Tuning a minibinder against a bacterial ABC transporter subunit

The starting design is a 72-residue minibinder that meets its target mainly through helix 4, the end of helix 1 and the loop that follows helix 1. The target is the ATP-binding protein of a bacterial branched-chain amino acid ABC transporter.

Target sequence: MLTIKNINTYYGKVHALKNISLHLNKGEIVTLIGANGAGKTTMLNSISAVTPPSVGKILFEGQDLAGLGPDRIVKLGICQVPEGRQVFKPLSVEDNLELGAYLRYRGREGRGDIRKDLDDIYALFPRLRERRKQAAGTLSGGEQQMLAMGRALMARPKLLLLDEPSMGLAPLVVQEIFKVIEQLRRDRGTTVLLVEQNAKAALKMADRGYVIETGKVILEGIASELLENKEVQRAYLGKDKKEIWER

Starting design: HKMSKEEVLREIRRIFHGLSYEFAEKLVDFIDENINGKSDEELEKEVQEKFPDFDPDALRLLFKLIKAFLEN

Folding the sequences together gives this model.
């Protein structure tokens, strides 16, 4: 599905990604974990061509992404949900969702298809259906995150890039969001790259993981094995508060 | 809070990767340049006429969004 070969990405003068290689198989949930500033968002921005790599290759379904702008990347079926619950606050819930569908419209679609897509999103996120005519800016943080995800899903992505969707949300809301991600893989075959600082929850739901530090992949493997890795447990899983104090 | 034209374009680009930068810039510029002294209905009609190859339902939503950002 996606293959990244030796990419290097600069954010200004900062060498943010350093010889990164990774891959996603079709229908996988893969998580990228690491501390803030490790390169997680830069990875997503490199794939989406927001900050394209200076060297190396990104292949999507065998197609080289070099030279493509972000709007053309979206047409290939790669959609990013940025961090921070980025919704169009003045628009209603339903307006936000509909606008997501029109982003793929360089091919025309009938009104009936958009209504079916809306109904599918409302089945995934019943809270959004209840508030569909409400301005997005009046939603809770959890509801805004659900809306941002729903808007991306209206584009019918093959690959969904999620940038810290659990950040700052209550544990029950995080569980709801991760349940939807699993449903997308199961019911739609959606491939997901999940960037998270909340490593425990992300690894529990993912198939595979990558650990990134200072712009480099330092560990990779099956998510269940990474959960049992003592270095991962110590650095990222917050195994015990007493361990923090004993350091 | 009212957003400048540059802030609106930055916000759209941050959230909406699927909208080309060149089109977004032209749309925001046109709305900003023509917003004063017109009703919403008049300005939206001009937007639809200016960009006839773009989906009119998408233009209506983008117009609503951009106008809300520019006027808050």

The binder's Phe16 sits among the target's Phe88, Leu99, Leu103 and Arg151, while neighbouring His17 forms a backbone-to-backbone hydrogen bond with the target's Asp71. Helix 4 runs from the target's Tyr102 to its Pro90, with a salt bridge between binder Lys64 and target Asp95 along the way. All the structures and binding effects described here are computed, not measured. Each trial alters the parent sequence, meaning the best design so far.

1. Phe16Leu is predicted to match the parent sequence. The smaller loop residue keeps the target's Phe88 and trades Leu99, Leu103 and Arg151 for Tyr102, which also gains a hydrogen bond from the backbone of binder Leu19. Other contacts slip, so the gains may simply balance the losses.

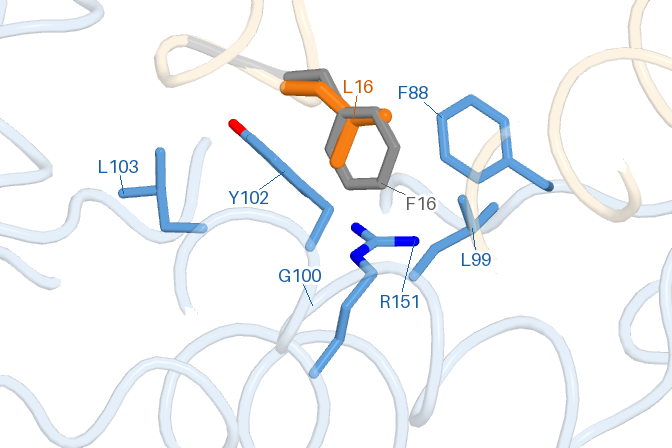
Phe16Leu near the target's Phe88, Leu99 and Tyr102, with the old side chain gray, the new one orange and target residues blue. Here and below, any dashes link polar atoms that lie close in one sampled model; the description keeps to bonds found in a majority of the models.

2. The variant carrying Phe16Tyr and Ala68Met is expected to bind about as tightly as the parent sequence. Tyr16 still lies against the target's Phe88 and Leu99 and hydrogen-bonds to the Leu99 backbone, but loses Leu103 and Arg151. On helix 4, Met68 reaches only the target's Pro90, which alanine already touches.

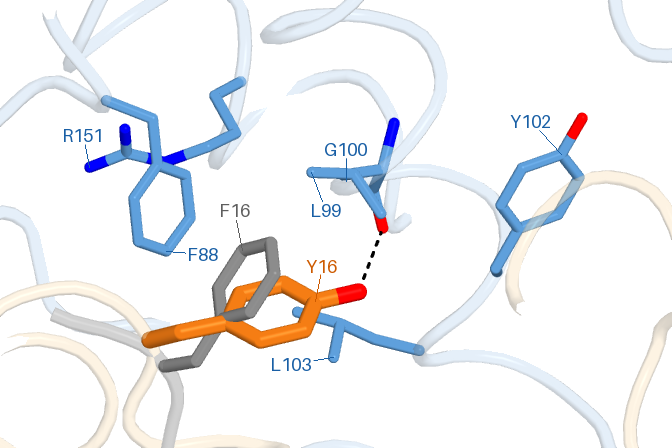
Phe16Tyr with the target's Phe88, Leu99, Leu103 and Arg151.

3. According to the model, His17Gly likely diminishes binding. Histidine rests against the target's Val50, Pro70 and Gln80, whereas glycine only grazes Pro70 and loses the backbone bond to Asp71. Removing the side chain probably leaves this patch uncovered and the loop more flexible.

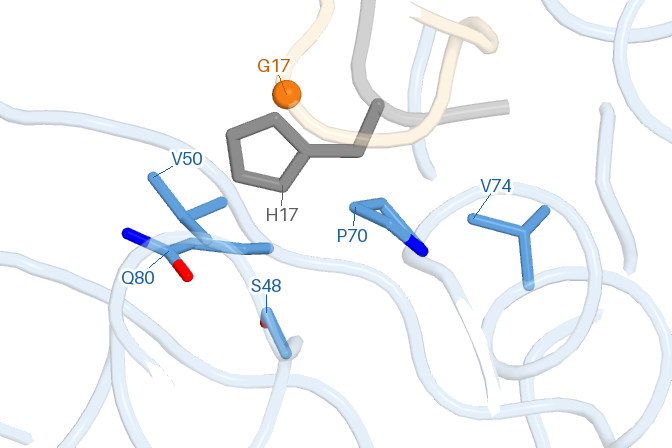
His17Gly with the target's Val50, Pro70 and Gln80.

4. With His17Phe and Leu61His, the complex is predicted to be far less stable. Phe17 keeps the target's Val50 and Gln80 and adds Pro82, but loses Pro70 and the Asp71 bond. His61, on helix 4, gains a hydrogen bond to the target's Glu98 and leaves Tyr102. Placing a polar ring against the target's Leu99 may be costly, though either substitution could be responsible.

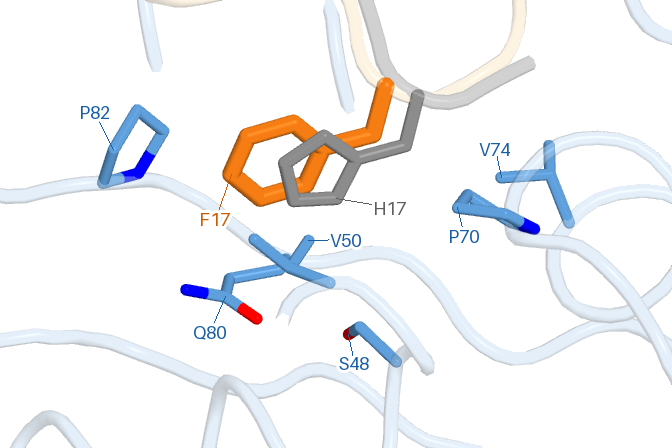
His17Phe with the target's Val50, Pro70, Gln80 and Pro82.

5. Against the parent sequence, Asp57Trp with Leu62Lys likely loses on binding. Both sit on helix 4. Trp57 spreads from the target's Tyr102 onto Glu98, Ala101 and Ile114, while Lys62 gives up leucine's hydrophobic contact with Leu99. The binder shifts, parting its Arg14 and Ile15 from the target's Gln86 and its Phe16 from Phe88. Those losses may outweigh the surface that tryptophan adds.

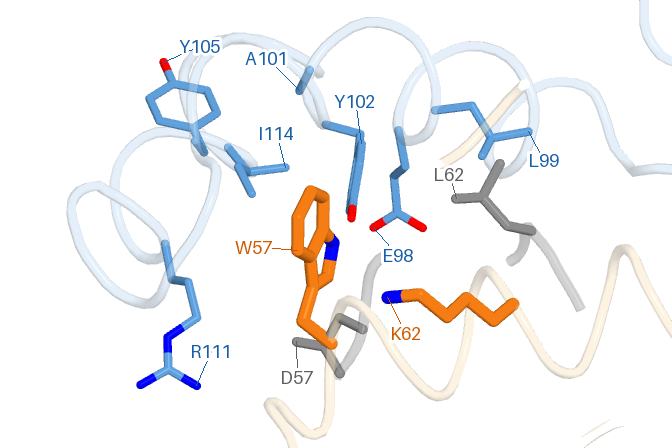
Asp57Trp and Leu62Lys with the target's Glu98, Leu99, Tyr102 and Ile114.

6. Phe16Leu combined with Lys64Ile underperforms the parent sequence in the prediction. Leu16 touches the target's Phe88 and Leu103, and Ile64 stays against Leu91 but cannot form lysine's salt bridge with Asp95. Since Phe16Leu alone is neutral, the missing charge pair is the likelier cause.

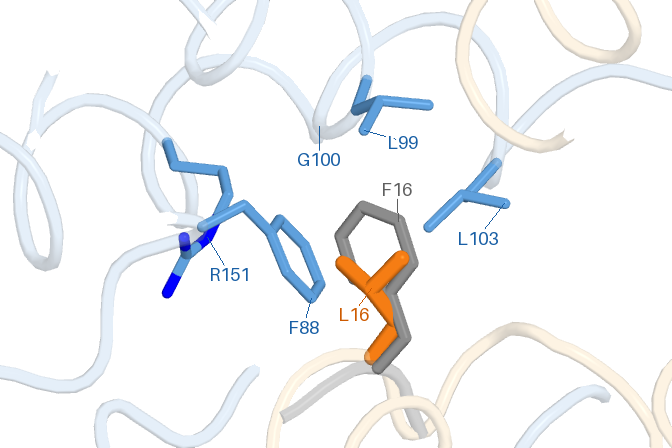
Phe16Leu with the target's Phe88, Leu99 and Leu103.

7. The Asp55Tyr and Leu61Ile variant is modelled to bind about as well as the parent sequence. In the loop before helix 4, Tyr55 leaves the target's Tyr102 for Tyr105 and Arg106, hydrogen-bonding to the Tyr105 backbone. Ile61 keeps the target's Asp95, Glu98 and Leu99 and exchanges Tyr102 for Leu91. Binder Phe16, Leu19 and Phe54 take over on Tyr102, which may explain why little changes overall.

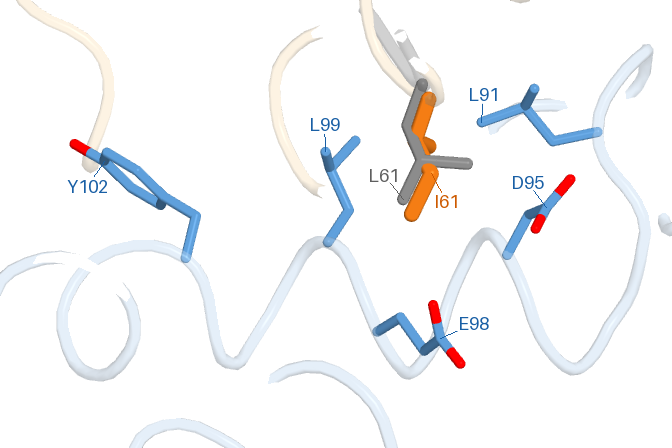
Leu61Ile with the target's Leu91, Asp95, Glu98, Leu99 and Tyr102.

8. The model suggests that Arg14His has no effect on binding. This helix 1 residue goes from hydrogen-bonding with the target's Gln86 to simply resting against it, so that bond seems to contribute little.

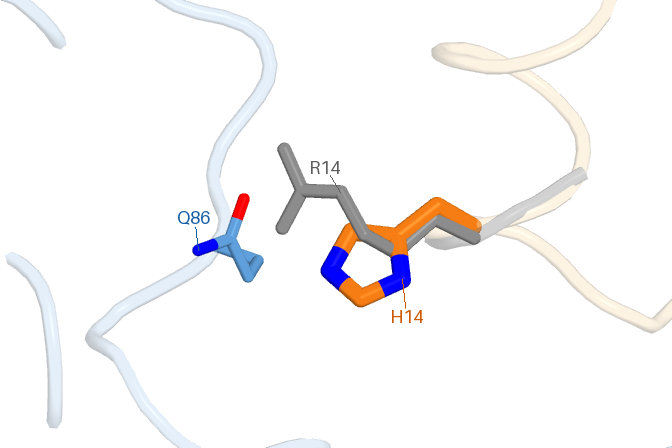
Arg14His beside the target's Gln86.

9. If the binder acquires Ile15Gln, the complex is predicted to be more stable. At the end of helix 1, glutamine keeps isoleucine's contacts with the target's Gln86 and Phe88, adds Val87, and hydrogen-bonds to both the Val87 backbone and Arg151. Its amide can donate and accept hydrogen bonds, which plausibly suits this polar rim better than a hydrocarbon does. Ile15Gln joins the parent sequence.

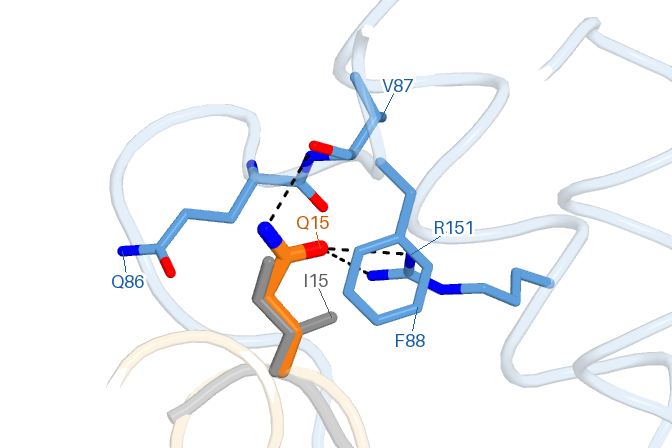
Ile15Gln with the target's Gln86, Val87, Phe88 and Arg151.

10. Ala58Glu with Leu62Phe, both on helix 4, likely ties with the new parent sequence on binding. Glu58 moves from the target's Tyr102 to Tyr105 and forms a salt bridge with Arg106, and Phe62 adds Tyr102 to its Leu99 contact. However, the binder repositions and its Gln15 loses the bond to the target's Val87 backbone, perhaps cancelling the gains.

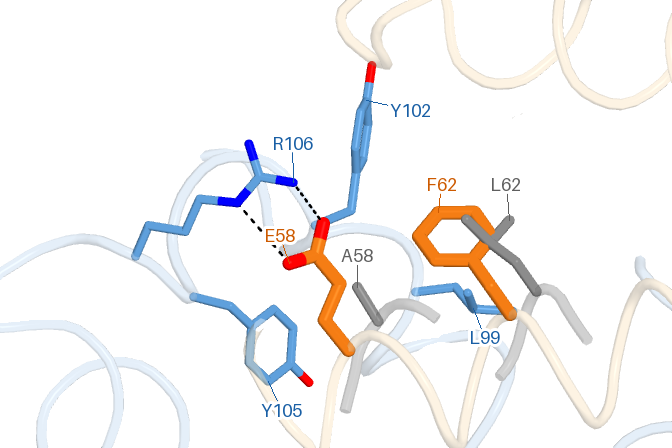
Ala58Glu and Leu62Phe with the target's Leu99, Tyr102, Tyr105 and Arg106.

11. Phe16Leu, now alongside Gln15, is predicted to match the parent sequence. Leucine holds on to the target's Phe88 and Leu103 and loses Leu99. This hydrophobic site again appears not to need an aromatic ring.

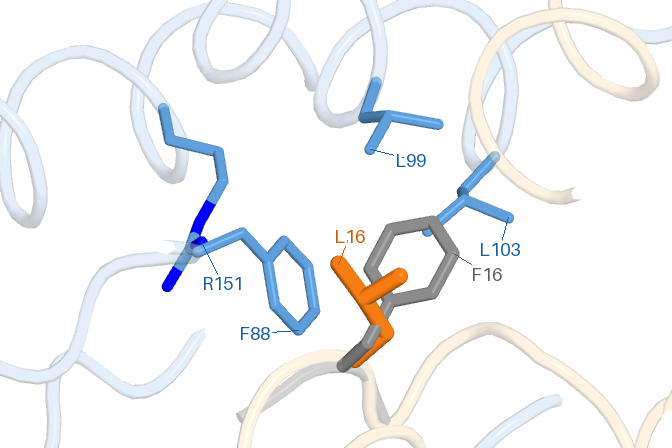
Phe16Leu with the target's Phe88, Leu99, Leu103 and Arg151.

12. The His17Pro variant is expected to bind about as tightly as the parent sequence. Proline loses the target's Val50, Gln80 and the Asp71 bond, settling against Pro70 and Val74. The binder shifts so that its Phe16, Gly18 and Leu19 engage the target's Tyr102, while Gln15 lets go of the Val87 backbone. The Asp71 bond therefore looks replaceable, and proline may brace the loop in a way glycine cannot.

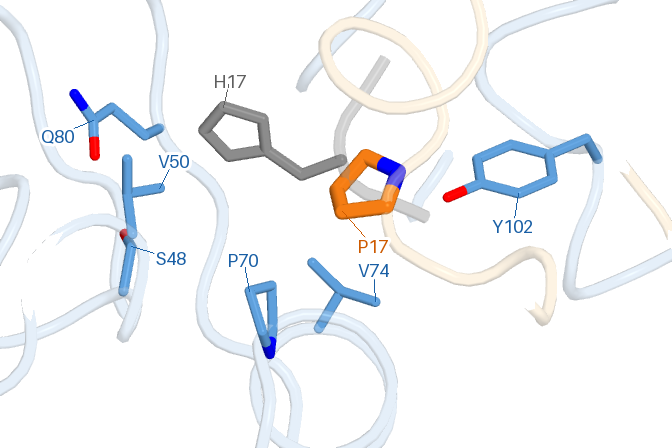
His17Pro with the target's Val50, Pro70, Val74 and Tyr102.

13. In the model, Leu65Thr likely weakens binding. From helix 4, leucine covers the target's Phe88, Pro90 and Leu91, but threonine reaches only Phe88. A short, polar side chain is probably a poor fit for this nonpolar patch, even with binder Ile12 and Leu61 picking up contacts there.

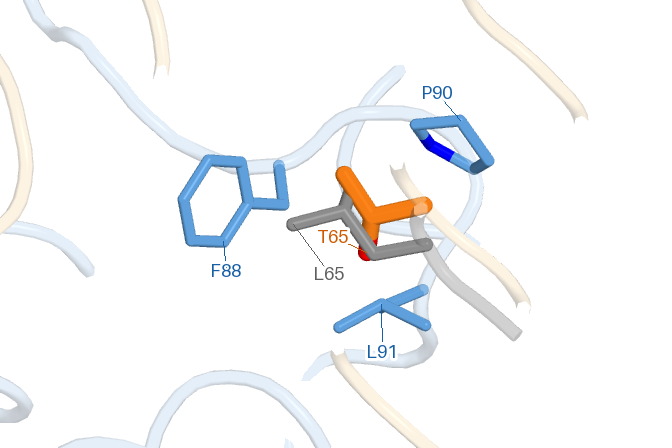
Leu65Thr with the target's Phe88, Pro90 and Leu91.

14. Given Pro56Ile and Leu65Met, the modelled complex is less stable. Pro56, at the start of helix 4, only brushes the target's Arg108, and isoleucine makes no lasting contact. Met65 keeps the target's Phe88 and Leu91 and swaps Pro90 for Leu99. Leucine's shape may fit better, or proline may help start the helix, but the contacts do not settle it.

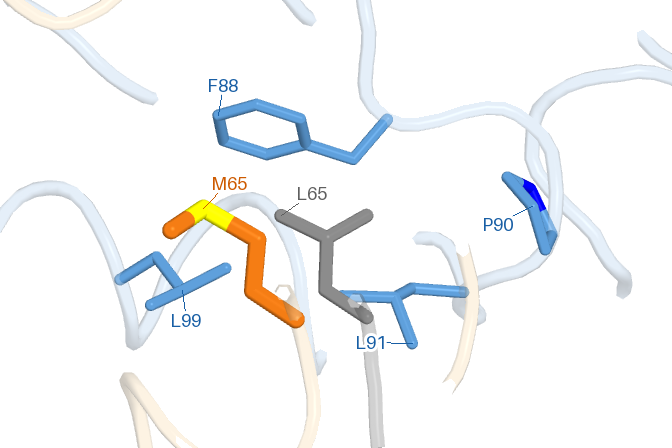
Leu65Met with the target's Phe88, Pro90, Leu91 and Leu99.

15. Compared with the parent sequence, Asp55Gln with Phe69Ile likely loses on binding. In this parent, Asp55 touches the target's Tyr102 and forms a salt bridge with Arg111, while neutral glutamine merely skims Gly107. Near the end of helix 4, Ile69 loses phenylalanine's hold on the target's Phe88 and Pro90. Either loss could account for the decline.

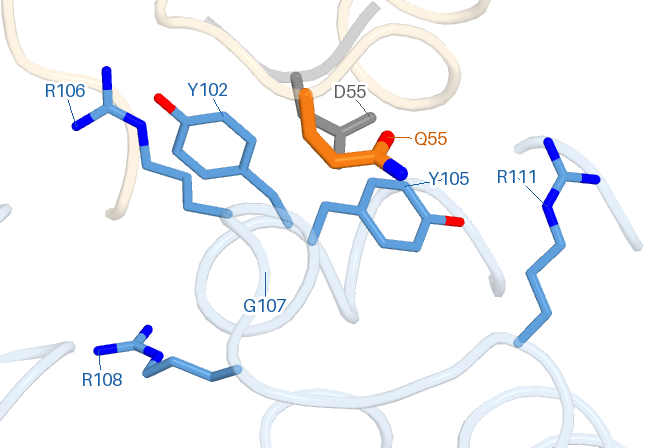
Asp55Gln with the target's Tyr102, Gly107 and Arg111.

16. Ala58Leu with Phe69Tyr is predicted to outperform the parent sequence. Leu58 spans the target's Tyr102 and Tyr105, where alanine reaches only Tyr102, and Tyr69 keeps Pro90 but leaves Phe88. The binder shifts, bringing its Phe16 and the His17 backbone onto the target's Tyr102 at the expense of Gln15's bond to Val87. Better coverage of the tyrosine rings is a plausible reason, although neither substitution is tested alone. Both join the parent sequence.

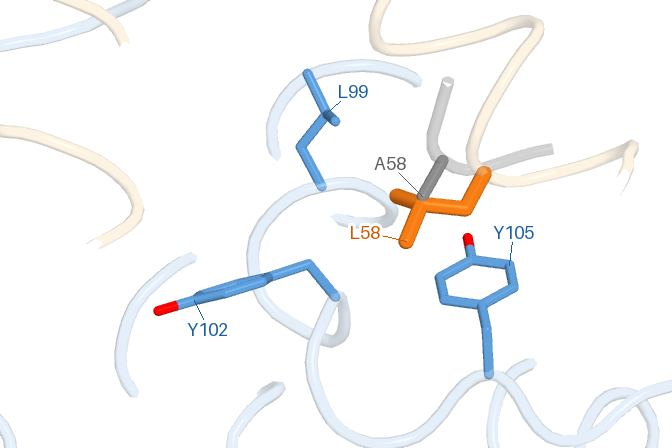
Ala58Leu with the target's Leu99, Tyr102 and Tyr105.

17. The Asp55Ser and Leu62Trp variant is predicted to bind less tightly than the parent sequence. Serine loses the salt bridge to the target's Arg111 and hardly reaches Tyr105, while Trp62 adds Phe88 to its Leu99 contact. Binder Gln15 regains the target's Val87 backbone, but the backbones of binder His17 and Gly18 lose their bonds to Tyr102. The missing charge, tryptophan's bulk or both may be responsible.

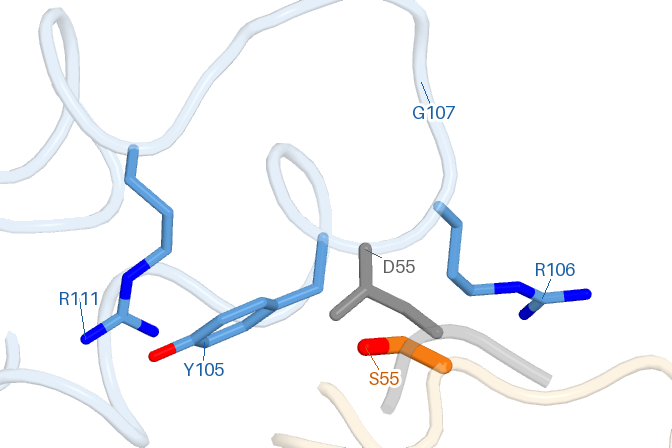
Asp55Ser with the target's Tyr105 and Arg111.

The best design overall comes from trial 16 and carries Ile15Gln, Ala58Leu and Phe69Tyr. It is predicted to bind far better than the starting design, with a confidently modelled interface.

Final design: HKMSKEEVLREIRRQFHGLSYEFAEKLVDFIDENINGKSDEELEKEVQEKFPDFDPDLLRLLFKLIKAYLEN

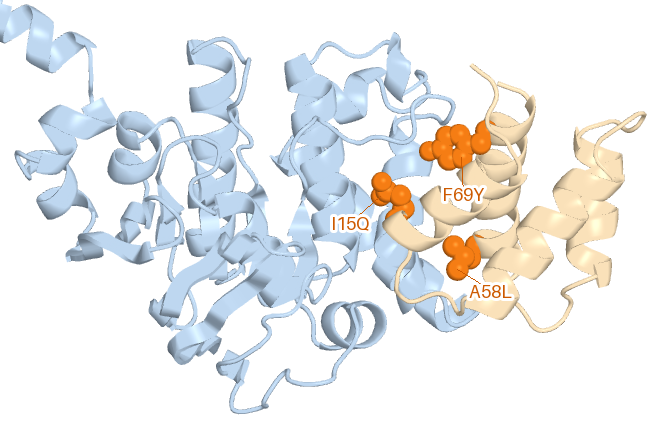
The whole final complex, with the target pale blue, the binder pale orange and the side chains that differ from the start as orange spheres.

For this target, the predictions favor a hydrophobic centre with well-matched polar edges. Binder positions 16, 61, 62 and 65 cover the patch formed by the target's Phe88, Leu91 and Leu99. Position 16 accepts phenylalanine or leucine, while leucine is the best-supported choice at the other three. The best design also covers the target's Tyr102 and Tyr105 with Leu58 and its Pro90 with Tyr69, a pairing supported only as a unit, and its loop backbone hydrogen-bonds to Tyr102.

At the edges, the predictions favor glutamine at binder position 15 facing the target's Arg151, and lysine at 64 facing Asp95. Aspartate at 55, facing the target's Arg111, is a sensible default, though tyrosine is tolerated alongside Leu61Ile in an earlier parent. Position 14 takes arginine or histidine, and 17 takes histidine or proline.

The clearest things to avoid are glycine at binder position 17 and threonine at 65. Polar residues at 61 or 62, tryptophan at 57 or 62, phenylalanine at 17 and isoleucine at 69 also call for caution, though each appears only in a paired substitution predicted to weaken binding.